User: The target is a CcmA-like cell-shape protein from Methanomicrobiales, possibly just one domain of it: MKVYRHGDTYIAPNGSFFDGNVKIDGNFIVPAETHVWGNMVVAGCLELGPGSTVGGSIEAASIVIGHDARIKGPVRVSETATICDNACLHSIRAGGDITLRPGVRIGDVNSAETIFVYGKVTSERLFGRAVKVYGI

The starting binder is a 64-residue minibinder: MSEEVIKKLERALERLEKLKEIYRESGYPESEDELQRILKDKLELMLASKFSHEEYEEVMKELN

Co-folded model of the target and the binder:
Amino acid sequence: MKVYRHGDTYIAPNGSFFDGNVKIDGNFIVPAETHVWGNMVVAGCLELGPGSTVGGSIEAASIVIGHDARIKGPVRVSETATICDNACLHSIRAGGDITLRPGVRIGDVNSAETIFVYGKVTSERLFGRAVKVYGI
Amino acid sequence: MSEEVIKKLERALERLEKLKEIYRESGYPESEDELQRILKDKLELMLASKFSHEEYEEVMKELN
Repeated sequence: MKVYRHGDTYIAPNGSFFDGNVKIDGNFIVPAETHVWGNMVVAGCLELGPGSTVGGSIEAASIVIGHDARIKGPVRVSETATICDNACLHSIRAGGDITLRPGVRIGDVNSAETIFVYGKVTSERLFGRAVKVYGI
Repeated sequence: MSEEVIKKLERALERLEKLKEIYRESGYPESEDELQRILKDKLELMLASKFSHEEYEEVMKELN
């Protein structure tokens, strides 16, 4: 498995497949349709490309989850999270803002700051300092 | 487009330029055409993550 690197940023090429756990000591850019069977621990920002799947949990500083991605385990970030259209997550906890775009399906959502909800989102509970809902 | 939307777009484009250099310095991908395709997809993701639904629709019309 080849992962490209510049500075603190790691890049997985198209067609990558991870049959176990992933630990990255920096930022990690994962392309579309990439499948990770295990857990992910990313020291910096994780960008998970559209249609990608993660079989376990994710821990990162921040995260951008591409549209239609599926994450089976809980997600924990110390900063911000953006969950793009129609993604499906178990649950998420963030120290910063959480943005949920239209069509997202998720369980509990916990932010120490603001939860932004754009359009129709299916969730269990939303816990935030503020919850702002737009465009329903 | 409103001034607020334009400024958000400018910030996204600046971030995209930095990302472009990261890709080039990493050695992936080898072809410039593939890099441009990747960057276009990244821009769309940035816009989806940073803009409201109305702002996103407005910007996507201008970019098409």

How does it sit on the target?

Model: All structures here are model-generated, and their effects on binding are computed, not measured. The binder has three helices. From the first, Ile22, Tyr23, Glu25 and Ser26 lie against target strand residues Arg5, His6, Thr9 and Ile11, with Tyr28 in the following loop reaching Tyr4 and Pro13. From the second, Lys42, Leu45 and Ser49 meet the target's Glu47, Val64 and Thr82. Just beyond, the binder backbone hydrogen-bonds to target Arg101.

User: Take that as the baseline, the best design so far. Binder Ser26, in the first helix, rests against target Arg5. Would Ser26→Asp change predicted binding?

Model: Yes, it is predicted to be weaker, so the baseline stays. No reliable pose emerges. A nearby arginine might seem to invite an acid, but the site may have little room for a charged group and its surrounding water.

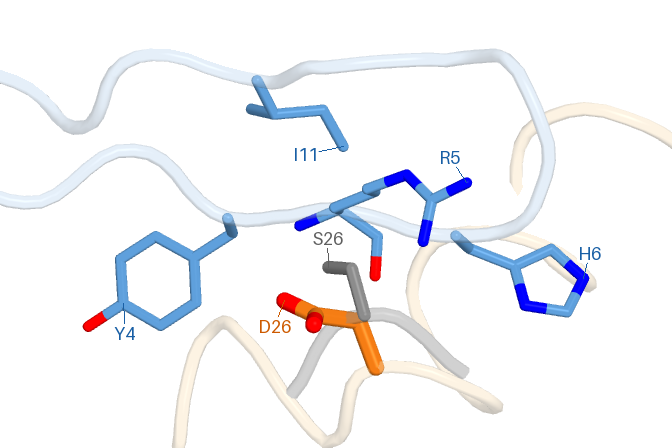
Ser26→Asp near target Tyr4, Arg5, His6 and Ile11, with the old side chain gray, the new one orange and target residues blue. These views use one predicted model apiece and draw its polar contacts as dashes; the text follows the consensus of the predictions, so the two can differ.

User: Another candidate combines Ile22→Met, Tyr28→Phe and Lys61→Arg. Ile22 touches target His6 and Thr9. Tyr28 touches Tyr4, Ile11 and Pro13 and hydrogen-bonds to the Asn14 backbone. Lys61, in the third helix, has no lasting contact. Is affinity intact?

Model: No, predicted affinity drops, and the candidate is set aside. Its placement is uncertain, and the loss cannot be assigned to any one substitution.

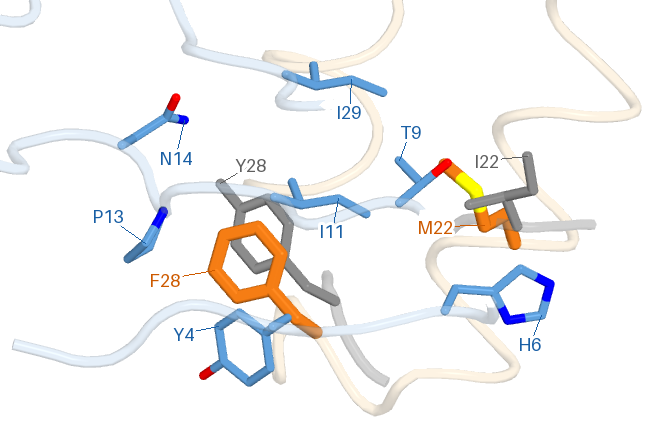
Tyr28→Phe and Ile22→Met with target residues including Tyr4, His6, Thr9 and Ile11.

User: Is Ile22→Gln alone, at that contact with His6 and Thr9, an improvement?

Model: No, it is a large predicted regression, with no dependable pose. A polar amide probably makes a poor replacement for hydrocarbon lying against the strands. Ile22 stays.

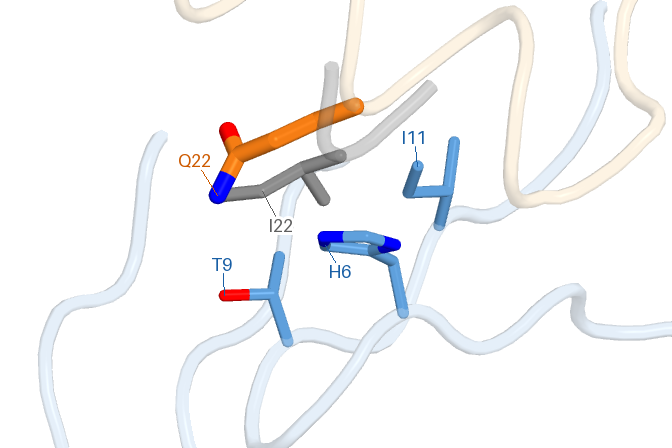
Ile22→Gln beside target His6, Thr9 and Ile11.

User: Binder His53, in the third helix, only grazes target Arg101. Does His53→Asp make the association less stable?

Model: No, modelled stability is about the same. Asp53 forms a salt bridge with Arg101, but water may compete for both charges, leaving little net gain. The baseline keeps histidine.

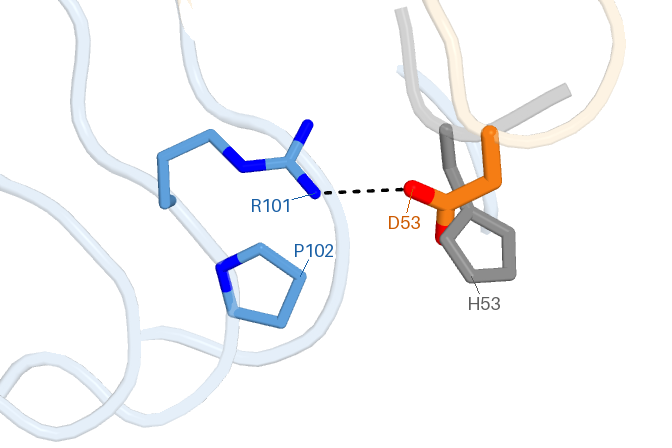
His53→Asp near target Arg101 and Pro102.

User: What about Ile22→Gln, Tyr28→Trp and Ala48→Ser together? The first two sit on the target's early strands and loops, and Ala48, in the second helix, bonds to Arg101 through its backbone. Help, hindrance or neither?

Model: A major predicted hindrance, so none is kept. The model cannot place this binder convincingly. Gln22 is damaging by itself and could account for the result, which says little about the other two.

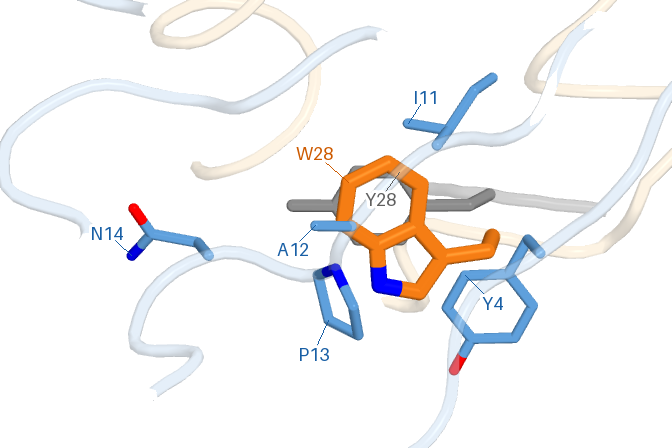
Tyr28→Trp amid target Tyr4, Ile11, Ala12, Pro13 and Asn14.

User: Now Ile22→Met and Tyr28→Phe return, replacing the same contacts around His6 and Pro13, with Met46→Gln at a second-helix position that has no consistent target contact. Would this bind any differently?

Model: Yes, more strongly in the prediction, and it becomes the baseline. Met22 adds target Ile11 to its contacts. Phe28 gives up the Asn14 hydrogen bond but lies against Lys2, Val3, Tyr4, Ile11, Ala12 and Pro13. Binder Leu19 now meets Ile29, Tyr23 bonds to the Ala12 backbone, and Glu25 trades His6 for a bond to Tyr4. Ser26 leaves Arg5, and Leu45 leaves Glu47.

Broader nonpolar packing may help, but no substitution earns individual credit. The same pair fares worse alongside Lys61→Arg, and the contacts do not explain that difference.

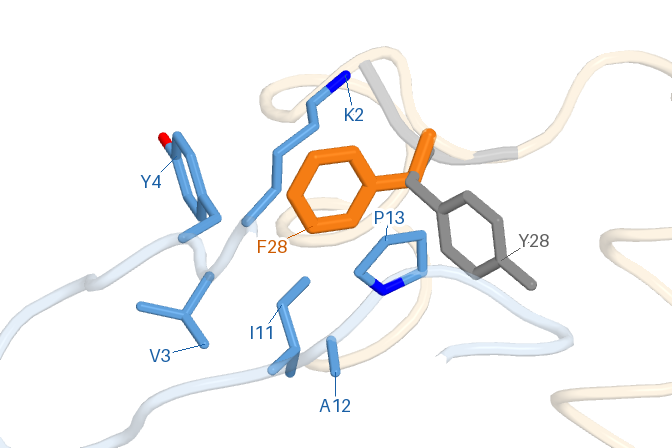
Tyr28→Phe with target Lys2, Val3, Tyr4, Ile11, Ala12 and Pro13.

User: Binder Leu45, in the second helix, now touches just target Val64. Does Leu45→Met preserve affinity?

Model: No, computed affinity falls sharply, and Leu45 stays. With no trustworthy pose, the cause is unclear, although methionine's different shape may not fit the current arrangement of neighbors.

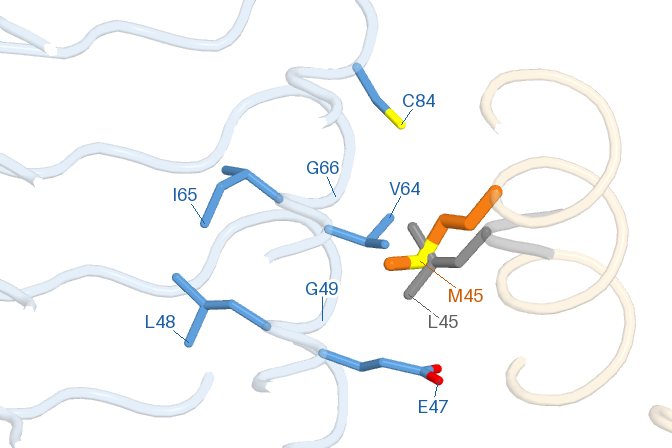
Leu45→Met near target Glu47, Leu48, Gly49, Val64 and Gly66.

User: One turn along, Ser49 touches target Val64 and Thr82. Does Ser49→Ala improve binding?

Model: No, it is a predicted regression and is not kept. Ala49 holds Val64 but loses Thr82, and binder Glu34 parts from target Asn14. The hydroxyl may supply useful reach or polarity.

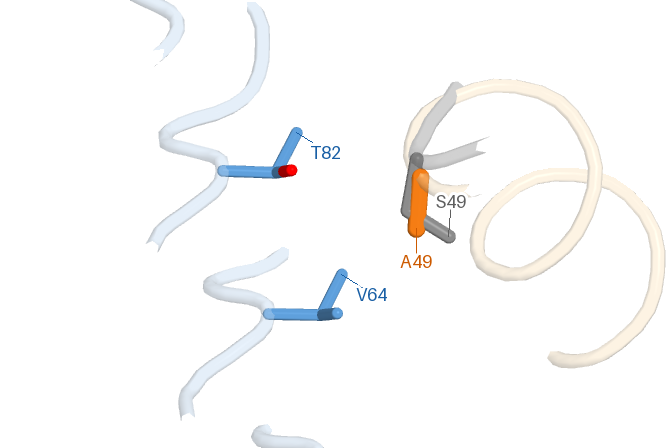
Ser49→Ala beside target Val64 and Thr82.

User: Consider Leu19→Phe, Phe28→Trp and Asp41→Asn. Leu19 meets target Ile29, Phe28 lies between Tyr4 and Pro13, and Asp41, in the second helix, touches Pro50. Is the association less stable?

Model: Yes, the predicted association is much less stable, with no clear pose, so the baseline stands. Two larger aromatics could crowd the interface, but their effects cannot be separated from each other or from the lost charge.

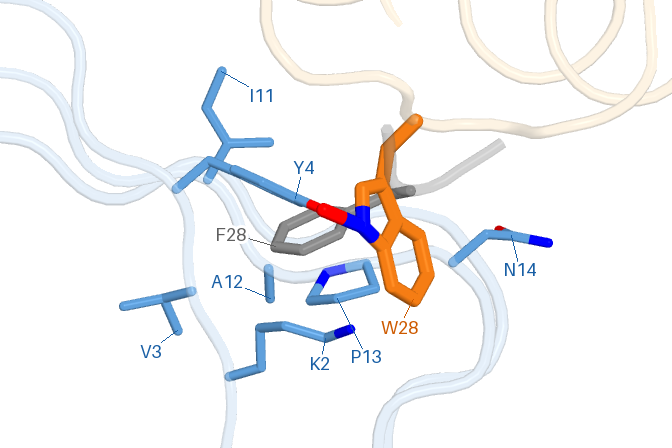
Phe28→Trp among target residues including Tyr4, Ile11 and Pro13.

User: Binder Lys42 lies against target Glu47 and forms a salt bridge with it. What is your verdict on Lys42→Leu?

Model: A predicted help, and it joins the baseline. Leu42 rests on target Ile29, while binder Arg15 takes over the salt bridge to Glu47. Ile38 gains Pro31 and Leu45 regains Glu47, though the Glu34–Asn14 and Ser49–Thr82 contacts go. The likely benefit is added hydrophobic contact without leaving the target's acid unpaired.

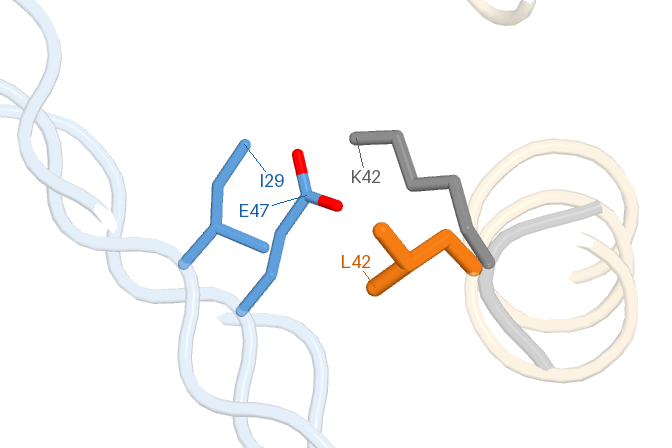
Lys42→Leu near target Ile29 and Glu47.

User: Ser49 now touches only Val64. Would Ser49→Ala make a difference on this baseline?

Model: Yes, predicted binding is far weaker, and no credible pose remains. Serine stays, preferred in both settings, so the Thr82 contact alone cannot explain its value.

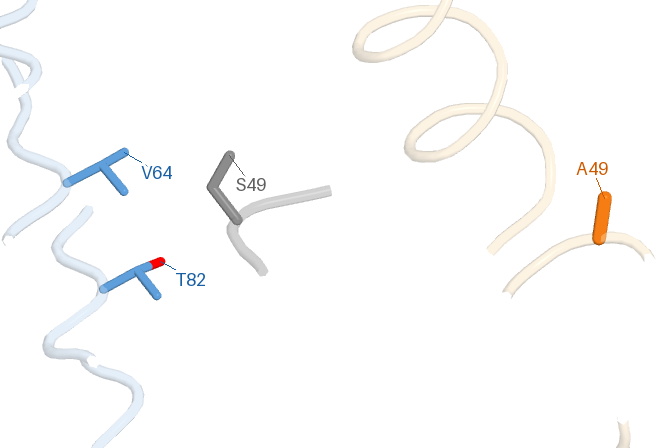
Ser49→Ala with target Val64 and Thr82.

User: Binder Ser26 currently sits against target Tyr4. Does Ser26→Phe leave affinity intact?

Model: No, predicted affinity drops steeply, and the substitution is rejected. Phe26 touches Tyr4 and Ile11, but Met22 loses Thr9, and Glu25 loses both its packing and its hydrogen bond with Tyr4. The ring seems to displace its neighbors. Together with the aspartate result, this suggests a preference for something small and neutral.

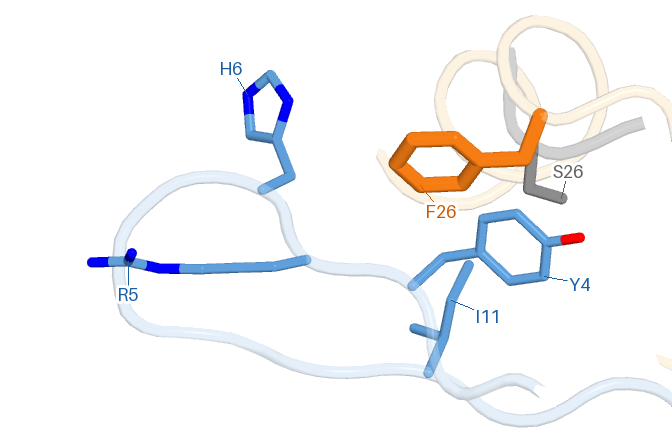
Ser26→Phe near target Tyr4, Arg5, His6 and Ile11.

User: Tyr23 touches target Ile11 and bonds to the Ala12 backbone, Ser26 meets Tyr4, and Asp41 meets Pro50. Are Tyr23→Arg, Ser26→Glu and Asp41→Asn together an improvement?

Model: No, they are a severe predicted regression, and none carries forward. The pose is unresolved. Putting two charges near Ile11 and Tyr4 is a plausible cause, though no single substitution is isolated.

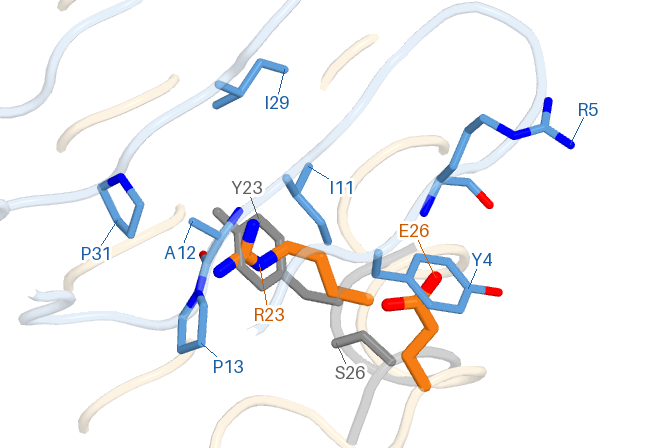
Tyr23→Arg and Ser26→Glu with target residues including Tyr4, Ile11 and Ala12.

User: Binder Glu25 lies against target Tyr4 and hydrogen-bonds to it. Does Glu25→Asp destabilize the association?

Model: No, computed stability hardly changes, and the baseline keeps Glu25. The shorter acid still touches Tyr4 without the bond. Met22 picks up Tyr4, while Leu45 loses Glu47. That hydrogen bond appears dispensable.

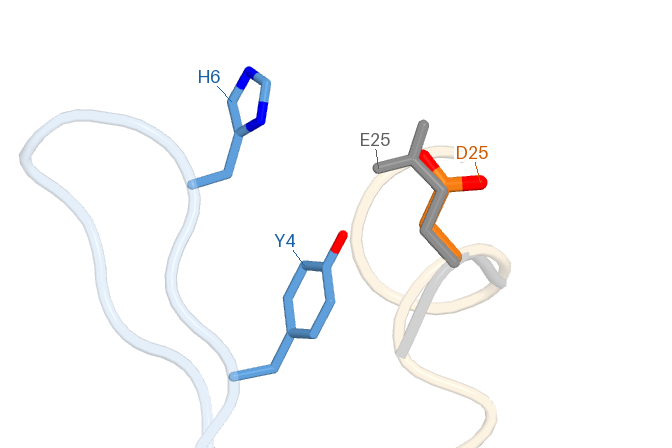
Glu25→Asp beside target Tyr4 and His6.

User: Tyr23→Phe removes only the hydroxyl from the residue that touches Ile11 and bonds to the Ala12 backbone. Help, hindrance or neither?

Model: A large hindrance in the prediction, so Tyr23 stays. No well-defined pose survives. Since the ring is retained, the hydroxyl probably anchors the helix through that backbone bond.

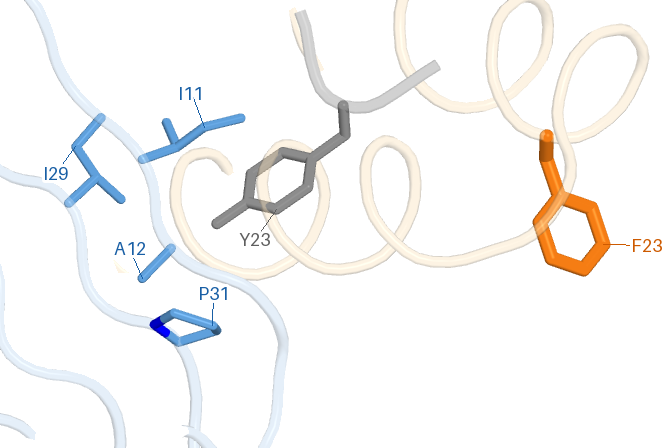
Tyr23→Phe near target Ile11, Ala12, Ile29 and Pro31.

User: Try Phe28→Ala, Glu34→Met and Tyr56→Asp. Phe28 fills the patch around target Tyr4 and Pro13, Glu34 in the second helix brushes Asn14, and Tyr56 in the third rests on Arg101. Would binding differ?

Model: Yes, it is expected to be much weaker, with no settled placement, and the baseline is unchanged. Losing aromatic packing at both ends of the interface may be responsible, but the individual contributions are unknown.

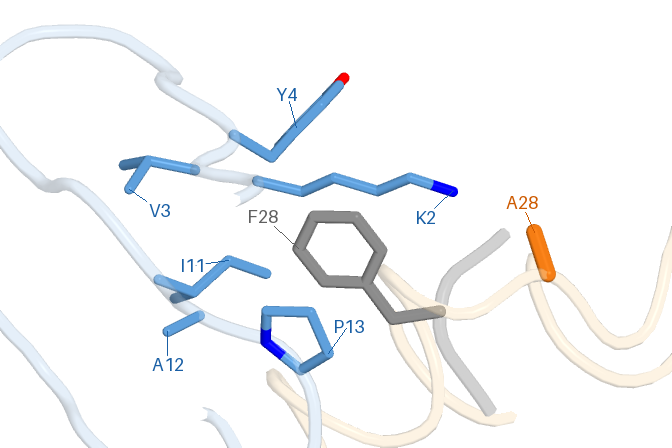
Phe28→Ala amid target residues including Tyr4, Ile11 and Pro13.

User: With Leu42 in place, Leu45 touches target Glu47 and Val64. Does Leu45→Met leave affinity intact here?

Model: Predicted affinity actually increases, making this the new baseline. Met45 keeps both contacts and extends to Leu48, Gly49 and Gly66, while Ser49 regains Thr82. The only difference from the earlier methionine candidate is leucine instead of lysine at 42. That change may clear space or shift the helix, letting the flexible side chain lie over the glycines.

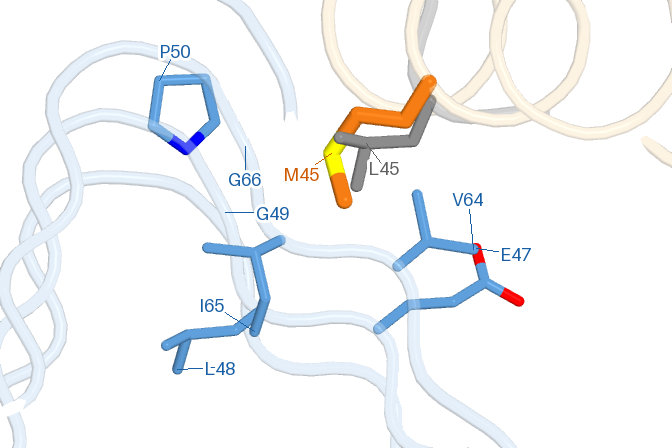
Leu45→Met with target residues including Glu47, Leu48, Gly49, Val64 and Gly66.

User: Binder Leu63, near the end of the third helix, makes no persistent target contact. Is Leu63→Val an improvement?

Model: No, predicted binding is neither better nor worse. Val63 also stays clear of the target, which likely explains the indifference. Leucine remains.

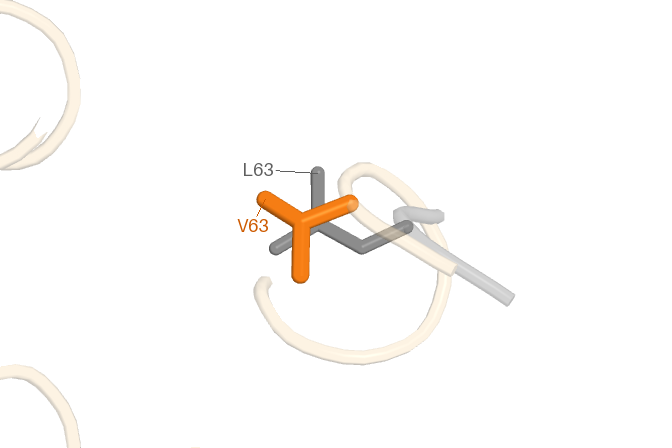
Leu63→Val, with no target residue close enough to be drawn.

User: Which design is best overall, and what does this target want?

Model: The best carries Ile22→Met, Tyr28→Phe, Lys42→Leu, Leu45→Met and Met46→Gln. It has a confidently modelled interface and is predicted to bind far better than the start: MSEEVIKKLERALERLEKLKEMYRESGFPESEDELQRILKDLLEMQLASKFSHEEYEEVMKELN

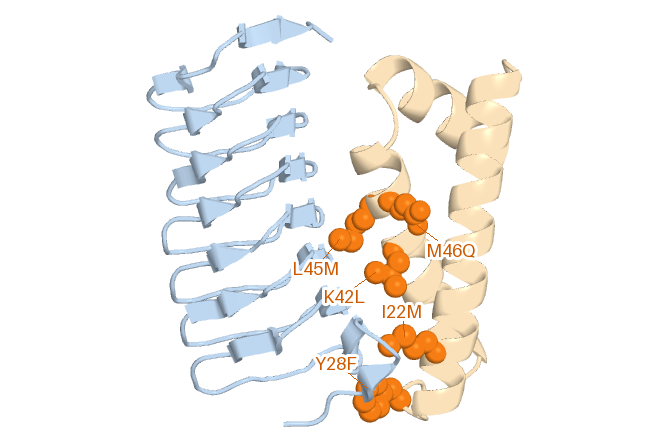
The final complex, with the target pale blue, the binder pale orange and side chains that differ from the start as orange spheres.

The predictions favor nonpolar coverage of the target's early strands and loops. Binder Met22 spans Tyr4 to His6 and Thr9 to Ile11, and Phe28 lies between Tyr4 and Pro13, although these two arrive together and are never assessed singly. Position 23 wants tyrosine with its hydroxyl, and position 26 a small neutral residue such as serine.

In the middle, they favor leucine at 42, sharing target Ile29 with Leu19 while Arg15 pairs with Glu47. Methionine at 45 is favored over the Val64 and glycine patch, but only with Leu42 present, and serine is preferred at 49. Binder His53, Tyr56 and Glu57 meet Arg101 at the far end, where the salt bridge from Asp53 brings no predicted gain in the starting design.

The predictions argue against glutamine at 22, phenylalanine at 23, aspartate or a bulky ring at 26, and alanine at 49. They also caution against carrying a verdict between baselines, since a neighboring residue can reverse it.